Student: The target is the ferric uptake regulator, a Fur family transcriptional regulator from Lachnospiraceae.

Target sequence: MTREYKSKYKAWMQAFFRDNPDRRYSAQEVFGRMSESGMKINLATVYRNLERLCDDEFLQGQKLPEEEEMYYRFLQPGMGCTEHLHLYCAKCGKVIHLNCEFMDEISHHLMKEHGFSIDCGESMLVGLCRECRAATERLKMRPAT

Starting minibinder sequence: SAEEERYRELQQQLMEVFQELHDGMNGGGSMSEERRRQLMAQAIQLMAEANESYLRMEARRAQ

All structures here are computed, not measured, as is each verdict on whether binding rises, falls or holds steady.

What happens with binder Met25 to Tyr and Met40 to Tyr?

Tutor: The mutant ranks worse, so the starting design remains the incumbent. Both methionines lie against target Phe102, and Met40 also meets target Glu105 and Ile106. Two rigid rings may crowd this patch, but the mutant cannot be placed reliably enough to tell.

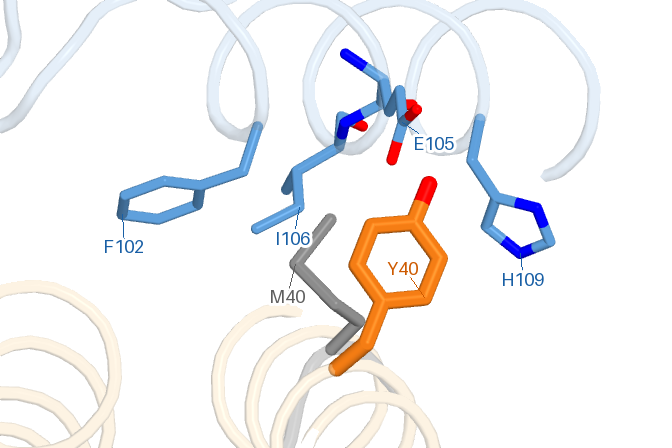
Met40 to Tyr near target Phe102, Glu105 and Ile106, with the old side chain gray, the new one orange and target residues blue. Throughout, dashed lines are the polar contacts of just the one model drawn; some don't hold up in repeat predictions, and the text doesn't count them.

Student: How about Ala48 to Val and Asn51 to Arg, in the binder's second helix?

Tutor: This pair is predicted to boost binding and becomes the incumbent. Val48 keeps alanine's contact with target His114 and adds Phe116, which Arg51 touches as asparagine did. The larger valine plausibly covers more aromatic surface, though neither substitution is tested alone.

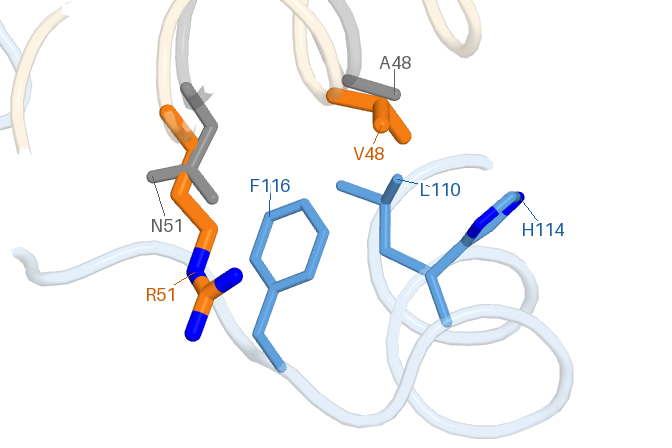
Ala48 to Val and Asn51 to Arg beside target His114 and Phe116.

Student: And Met15 to Phe with Glu16 to Asp, in the first helix?

Tutor: That ranks better, and both carry forward. Met15 lies on target Leu87, Tyr88, Cys89, Gly127 and Leu128; phenylalanine keeps these and adds Leu125, Val126 and Cys129. Asp16 preserves the salt bridge to target Arg133. A broad ring seems to suit these strands, although the shorter acid may also contribute.

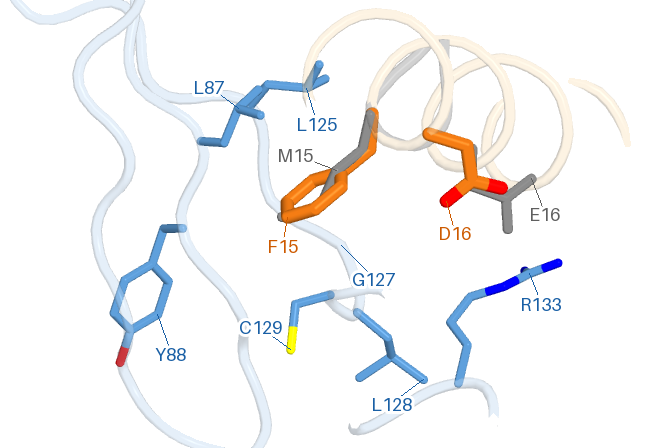
Met15 to Phe and Glu16 to Asp with target Leu87, Leu125, Cys129 and Arg133.

Student: What do Gln12 to Leu and Gln19 to Leu do?

Tutor: The ranking hardly moves, and the incumbent stays. Binder Gln12 and Gln19 hydrogen-bond to the target backbone at Leu128 and Arg130, respectively, which leucine side chains cannot do. Leu12 only grazes target Val126 and Gly127, while Leu19 rests on target Leu87 and Cys129. Nonpolar contact may offset the lost bonds, or those bonds may matter little.

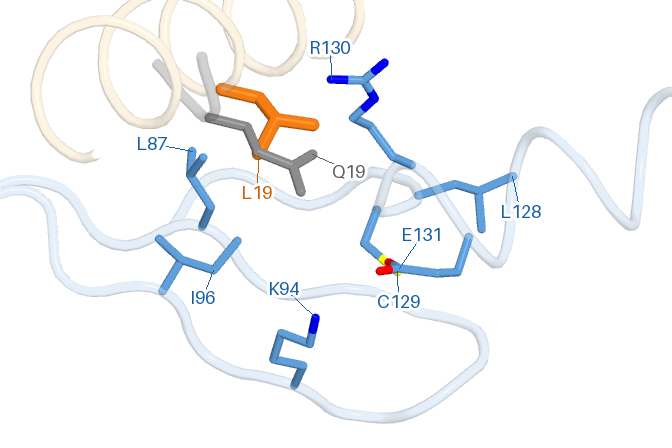
Gln19 to Leu among target Leu87, Ile96, Cys129 and Arg130.

Student: What about Gln12 to Met with Ile44 to Val?

Tutor: It ranks worse and is dropped. Met12 loses the backbone bond and just brushes target Val126. Val44, a carbon shorter than isoleucine, retains target His109 but no longer reaches Ile106. Since losing Gln12 is tolerated in the previous mutant, shortening Ile44 is the likelier cause.

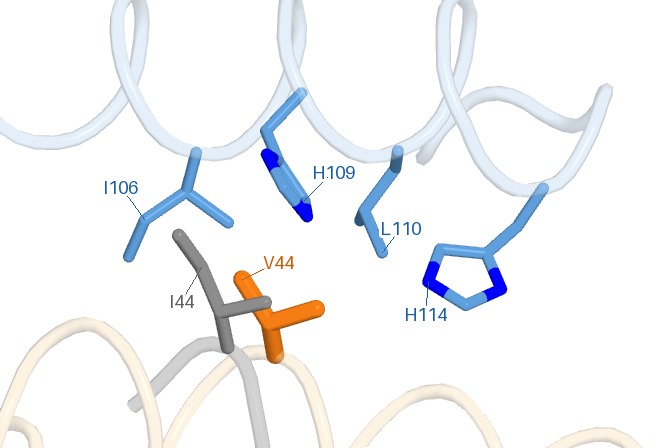
Ile44 to Val facing target Ile106 and His109.

Student: How does Leu14 to Asp with Phe18 to Leu fare?

Tutor: It ranks better and takes over as incumbent. Asp14 touches target Leu125, as leucine did. Leu18 keeps target Leu87 and Leu98 but gives up the ring's contacts with Leu85, Phe102, Met103, Ile106 and Leu125, while binder Met47 gains target Ile106. The contacts do not readily explain the improvement; perhaps a smaller side chain lets the helices settle more comfortably.

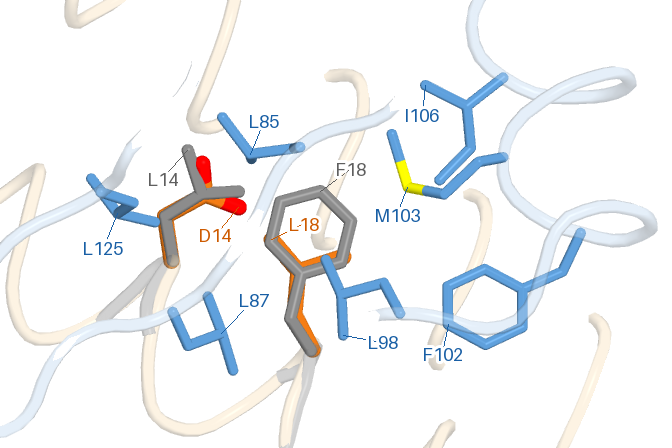
Phe18 to Leu and Leu14 to Asp with target Leu87, Leu98, Phe102 and Leu125.

Student: And Gln12 to Leu with Met47 to Phe?

Tutor: Predicted binding is essentially unchanged, so neither is kept. Leu12 again loses the backbone bond. Phe47 retains methionine's contacts with target Ile106, Leu110 and Ile118 and adds Leu85. Elsewhere, binder His22 gains target Phe102, and binder Phe15 loses target Cys89. The nonpolar patch around position 47 apparently accepts a ring, without clear benefit in this pairing.

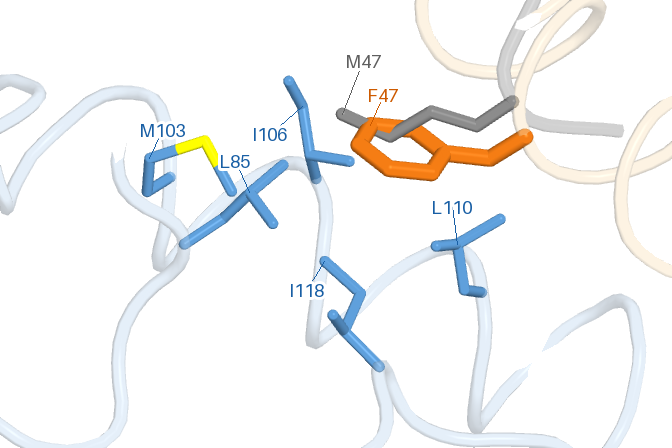
Met47 to Phe among target Leu85, Ile106, Leu110 and Ile118.

Student: What comes of Phe15 to Leu and Gln19 to Trp?

Tutor: They are predicted to diminish binding sharply, and the incumbent stands. Leu15 retains only target Leu125, Val126 and Gly127 from the ring's broad footprint. Trp19 adds target Leu87 and Lys94 but loses the backbone bond to Arg130, and binder Asp23 loses its salt bridge to that arginine. Lost coverage and added bulk could both hurt.

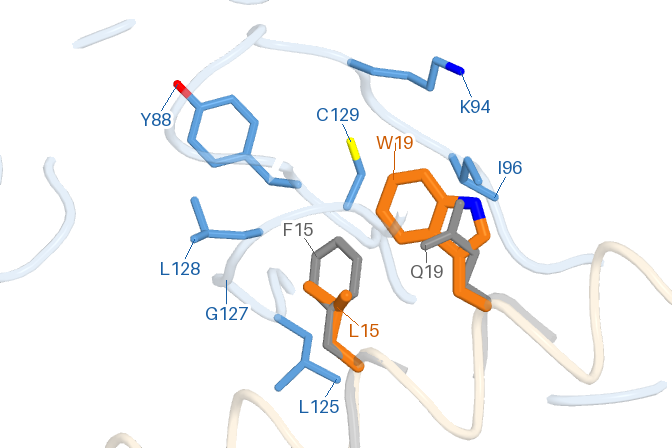
Phe15 to Leu and Gln19 to Trp near target Tyr88, Lys94, Ile96 and Leu125.

Student: What about Asp14 to Tyr and Ile44 to Thr?

Tutor: This mutant ranks far worse and is discarded. Tyr14 finds no partner beyond target Leu125. Thr44 keeps target His109 but trades Ile106 for Leu110, and binder Phe15 loses target Cys89. A small polar residue probably suits that largely nonpolar helix face poorly, though the tyrosine may share the blame.

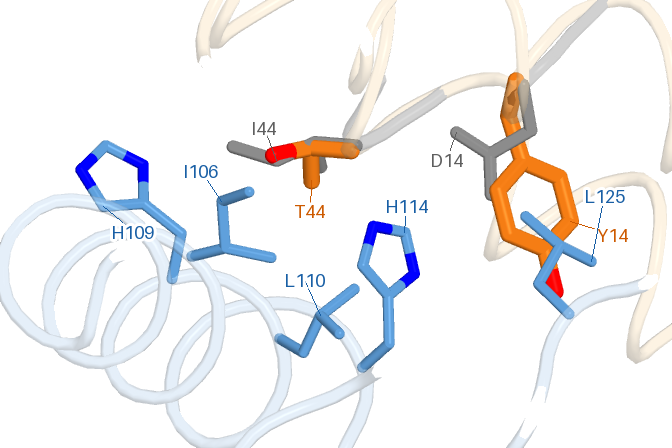
Ile44 to Thr and Asp14 to Tyr with target Ile106, His109, Leu110 and Leu125.

Student: And Phe15 to Leu with Ile44 to Ser?

Tutor: Predicted binding diminishes greatly, so the incumbent remains. Leu15 reaches only target Leu87, Leu125 and Gly127. Ser44 leaves target Ile106 and His109, touching Leu110 instead. Each binder helix gives up nonpolar surface, which likely accounts for the drop.

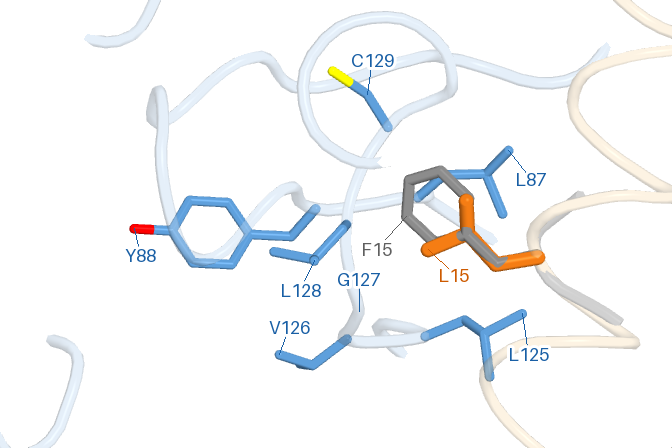
Phe15 to Leu over target Leu87, Tyr88 and Leu125 through Cys129.

Student: How do Gln11 to His and Gln19 to Asn compare?

Tutor: They rank worse and are set aside. His11 keeps the contact with target Leu125. The shorter Asn19 meets target Leu87 in place of Ile96, Cys129 and Arg130, while binder Phe15 loses target Cys89 and Val126. Leu19 also lacks the backbone bond without an overall penalty, so reduced packing seems the better explanation.

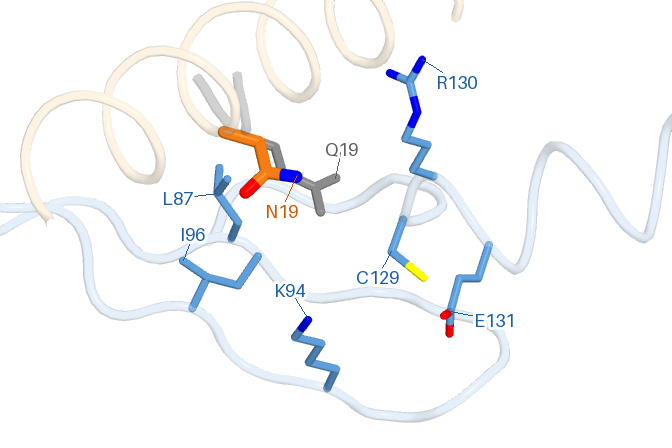
Gln19 to Asn near target Leu87, Ile96, Cys129 and Arg130.

Student: What happens with Asp14 to Phe and Gln19 to Trp?

Tutor: The pair ranks much worse, leaving the incumbent in place. Phe14 still touches only target Leu125, and Trp19 again exchanges target Arg130 for Leu87 and Lys94. Binder Gln11 loses target Leu125, and binder Phe15 loses target Cys89 and Cys129. That suggests the added bulk displaces neighboring side chains.

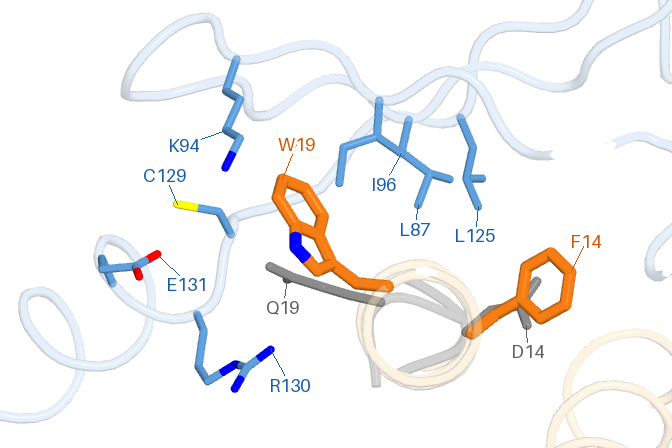
Gln19 to Trp and Asp14 to Phe with target Leu87, Lys94, Leu125 and Arg130.

Student: And Phe15 to Leu with Ile44 to Leu?

Tutor: A large loss of binding is predicted, and neither carries forward. Leu44 preserves target Ile106 and His109 and adds Leu110, whereas Leu15 again shrinks to target Leu87, Leu125 and Gly127. With position 44 still well engaged, suspicion falls mainly on losing the ring.

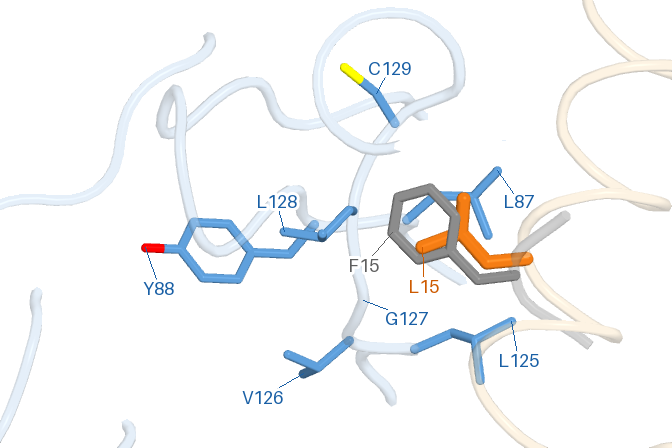
Phe15 to Leu beside target Leu87, Leu125, Gly127 and Leu128.

Student: What about Met47 to Tyr and Arg51 to Lys?

Tutor: That ranks far worse, so the incumbent holds. Tyr47 gains target Leu85 but loses Ile106, and Lys51 leaves target Phe116 without finding a lasting partner. Burying a hydroxyl among nonpolar residues may be costly, and lysine lacks the flat guanidinium group that arginine can lay against a ring.

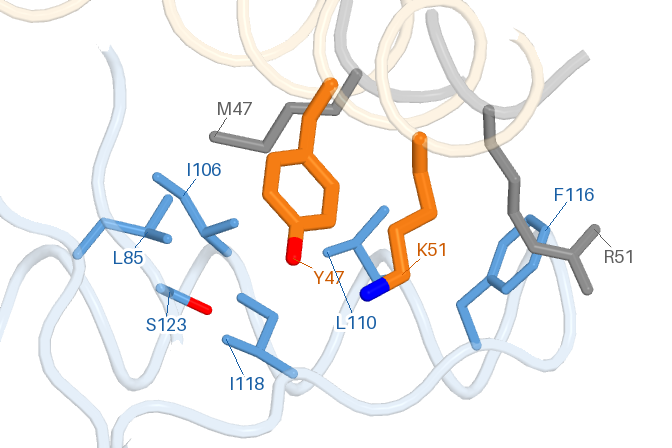
Met47 to Tyr and Arg51 to Lys with target Leu85, Ile106, Leu110 and Phe116.

Student: How does Gln11 to Met with Met25 to Thr do?

Tutor: It ranks about level with the incumbent and is not adopted. Met11 keeps target Leu125, while Thr25 only skims target Asn99 and Phe102, loosening methionine's contact with that ring. Binder His22 gains a hydrogen bond to the backbone of target His97, and binder Phe15 loses target Cys89. These shifts may cancel.

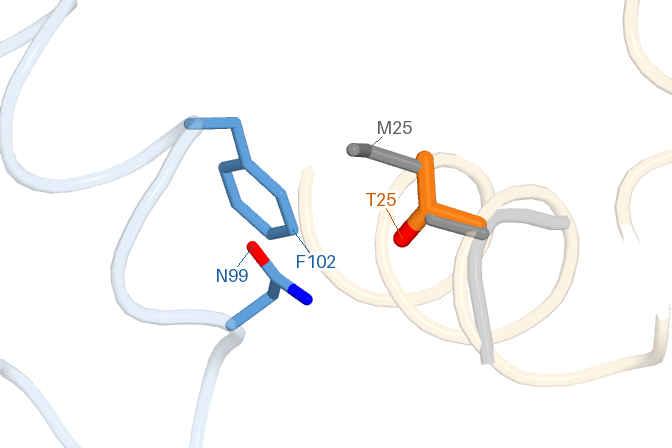
Met25 to Thr near target Asn99 and Phe102.

Student: And Glu20 to Gln with Ala43 to Lys?

Tutor: This ranks far worse and is dropped. In the incumbent, Glu20 only brushes target Arg130, and Ala43 just reaches target Ile106. The mutant has no dependable modelled placement, so explanations are tentative: lysine may push a long, charged chain toward nonpolar surface, and glutamine removes a negative charge near the arginine.

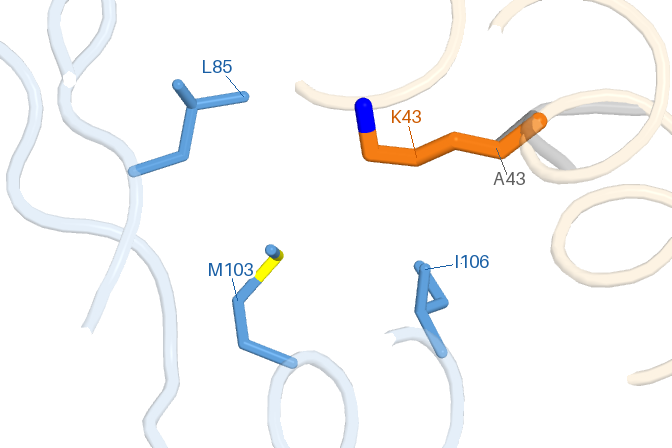
Ala43 to Lys, overlaid on the incumbent's pose, near target Leu85, Met103 and Ile106.

Student: What do Met40 to Val and Tyr54 to Arg do?

Tutor: They are predicted to boost binding, and both are kept. Tyr54 has no consistent partner, but Arg54 forms a salt bridge with target Glu122. Val40 retains target Glu105 while releasing Phe102 and Ile106, and binder His22 gains the backbone bond to target His97. The new charge pair is a plausible cause, though its effect is not isolated.

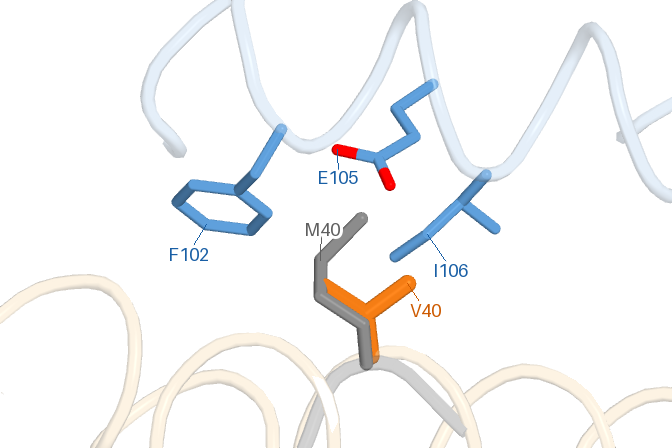
Met40 to Val beside target Phe102, Glu105 and Ile106.

Student: Which design comes out best overall?

Tutor: This incumbent, which ranks far better than the start and has a confidently predicted interface. It carries Leu14 to Asp, Met15 to Phe, Glu16 to Asp, Phe18 to Leu, Met40 to Val, Ala48 to Val, Asn51 to Arg and Tyr54 to Arg.

Final sequence: SAEEERYRELQQQDFDVLQELHDGMNGGGSMSEERRRQLVAQAIQLMVEARESRLRMEARRAQ

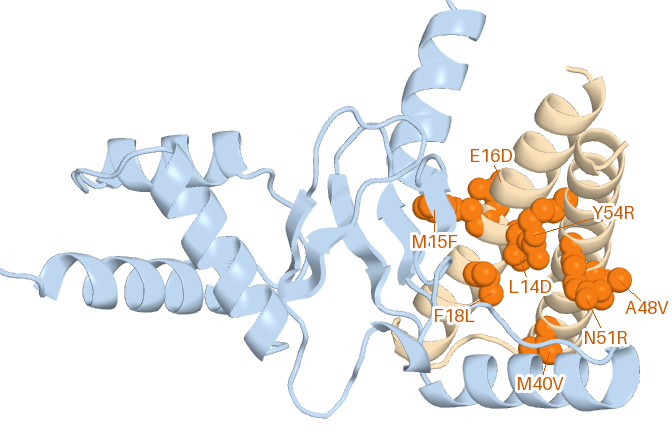
The whole final complex, with the target pale blue, the binder pale orange and side chains that differ from the start as orange spheres.

Student: So what does this target want from a binder?

Tutor: On the binder's first helix, the predictions favor Phe15 spread across the target strands around Leu87 and Gly127, a moderately sized Leu18 against target Leu87 and Leu98, and glutamine or leucine at 19. On the second, they favor Ile44 reaching target Ile106 and His109, a nonpolar residue at 47, and Val48 and Arg51 against target Phe116.

Around this core, the favored design pairs binder Asp16, Asp23, Arg36 and Arg54 with target Arg133, Arg130, Glu105 and Glu122, respectively. Binder positions 11, 12 and 25 tolerate some change.

Because the substitutions come in pairs, individual blame is uncertain, but the predictions disfavor leucine at binder position 15, small or polar residues at 44, aromatics at 14, and tryptophan or asparagine at 19. They also argue against Tyr25 with Tyr40, Tyr47 with Lys51, and Gln20 with Lys43.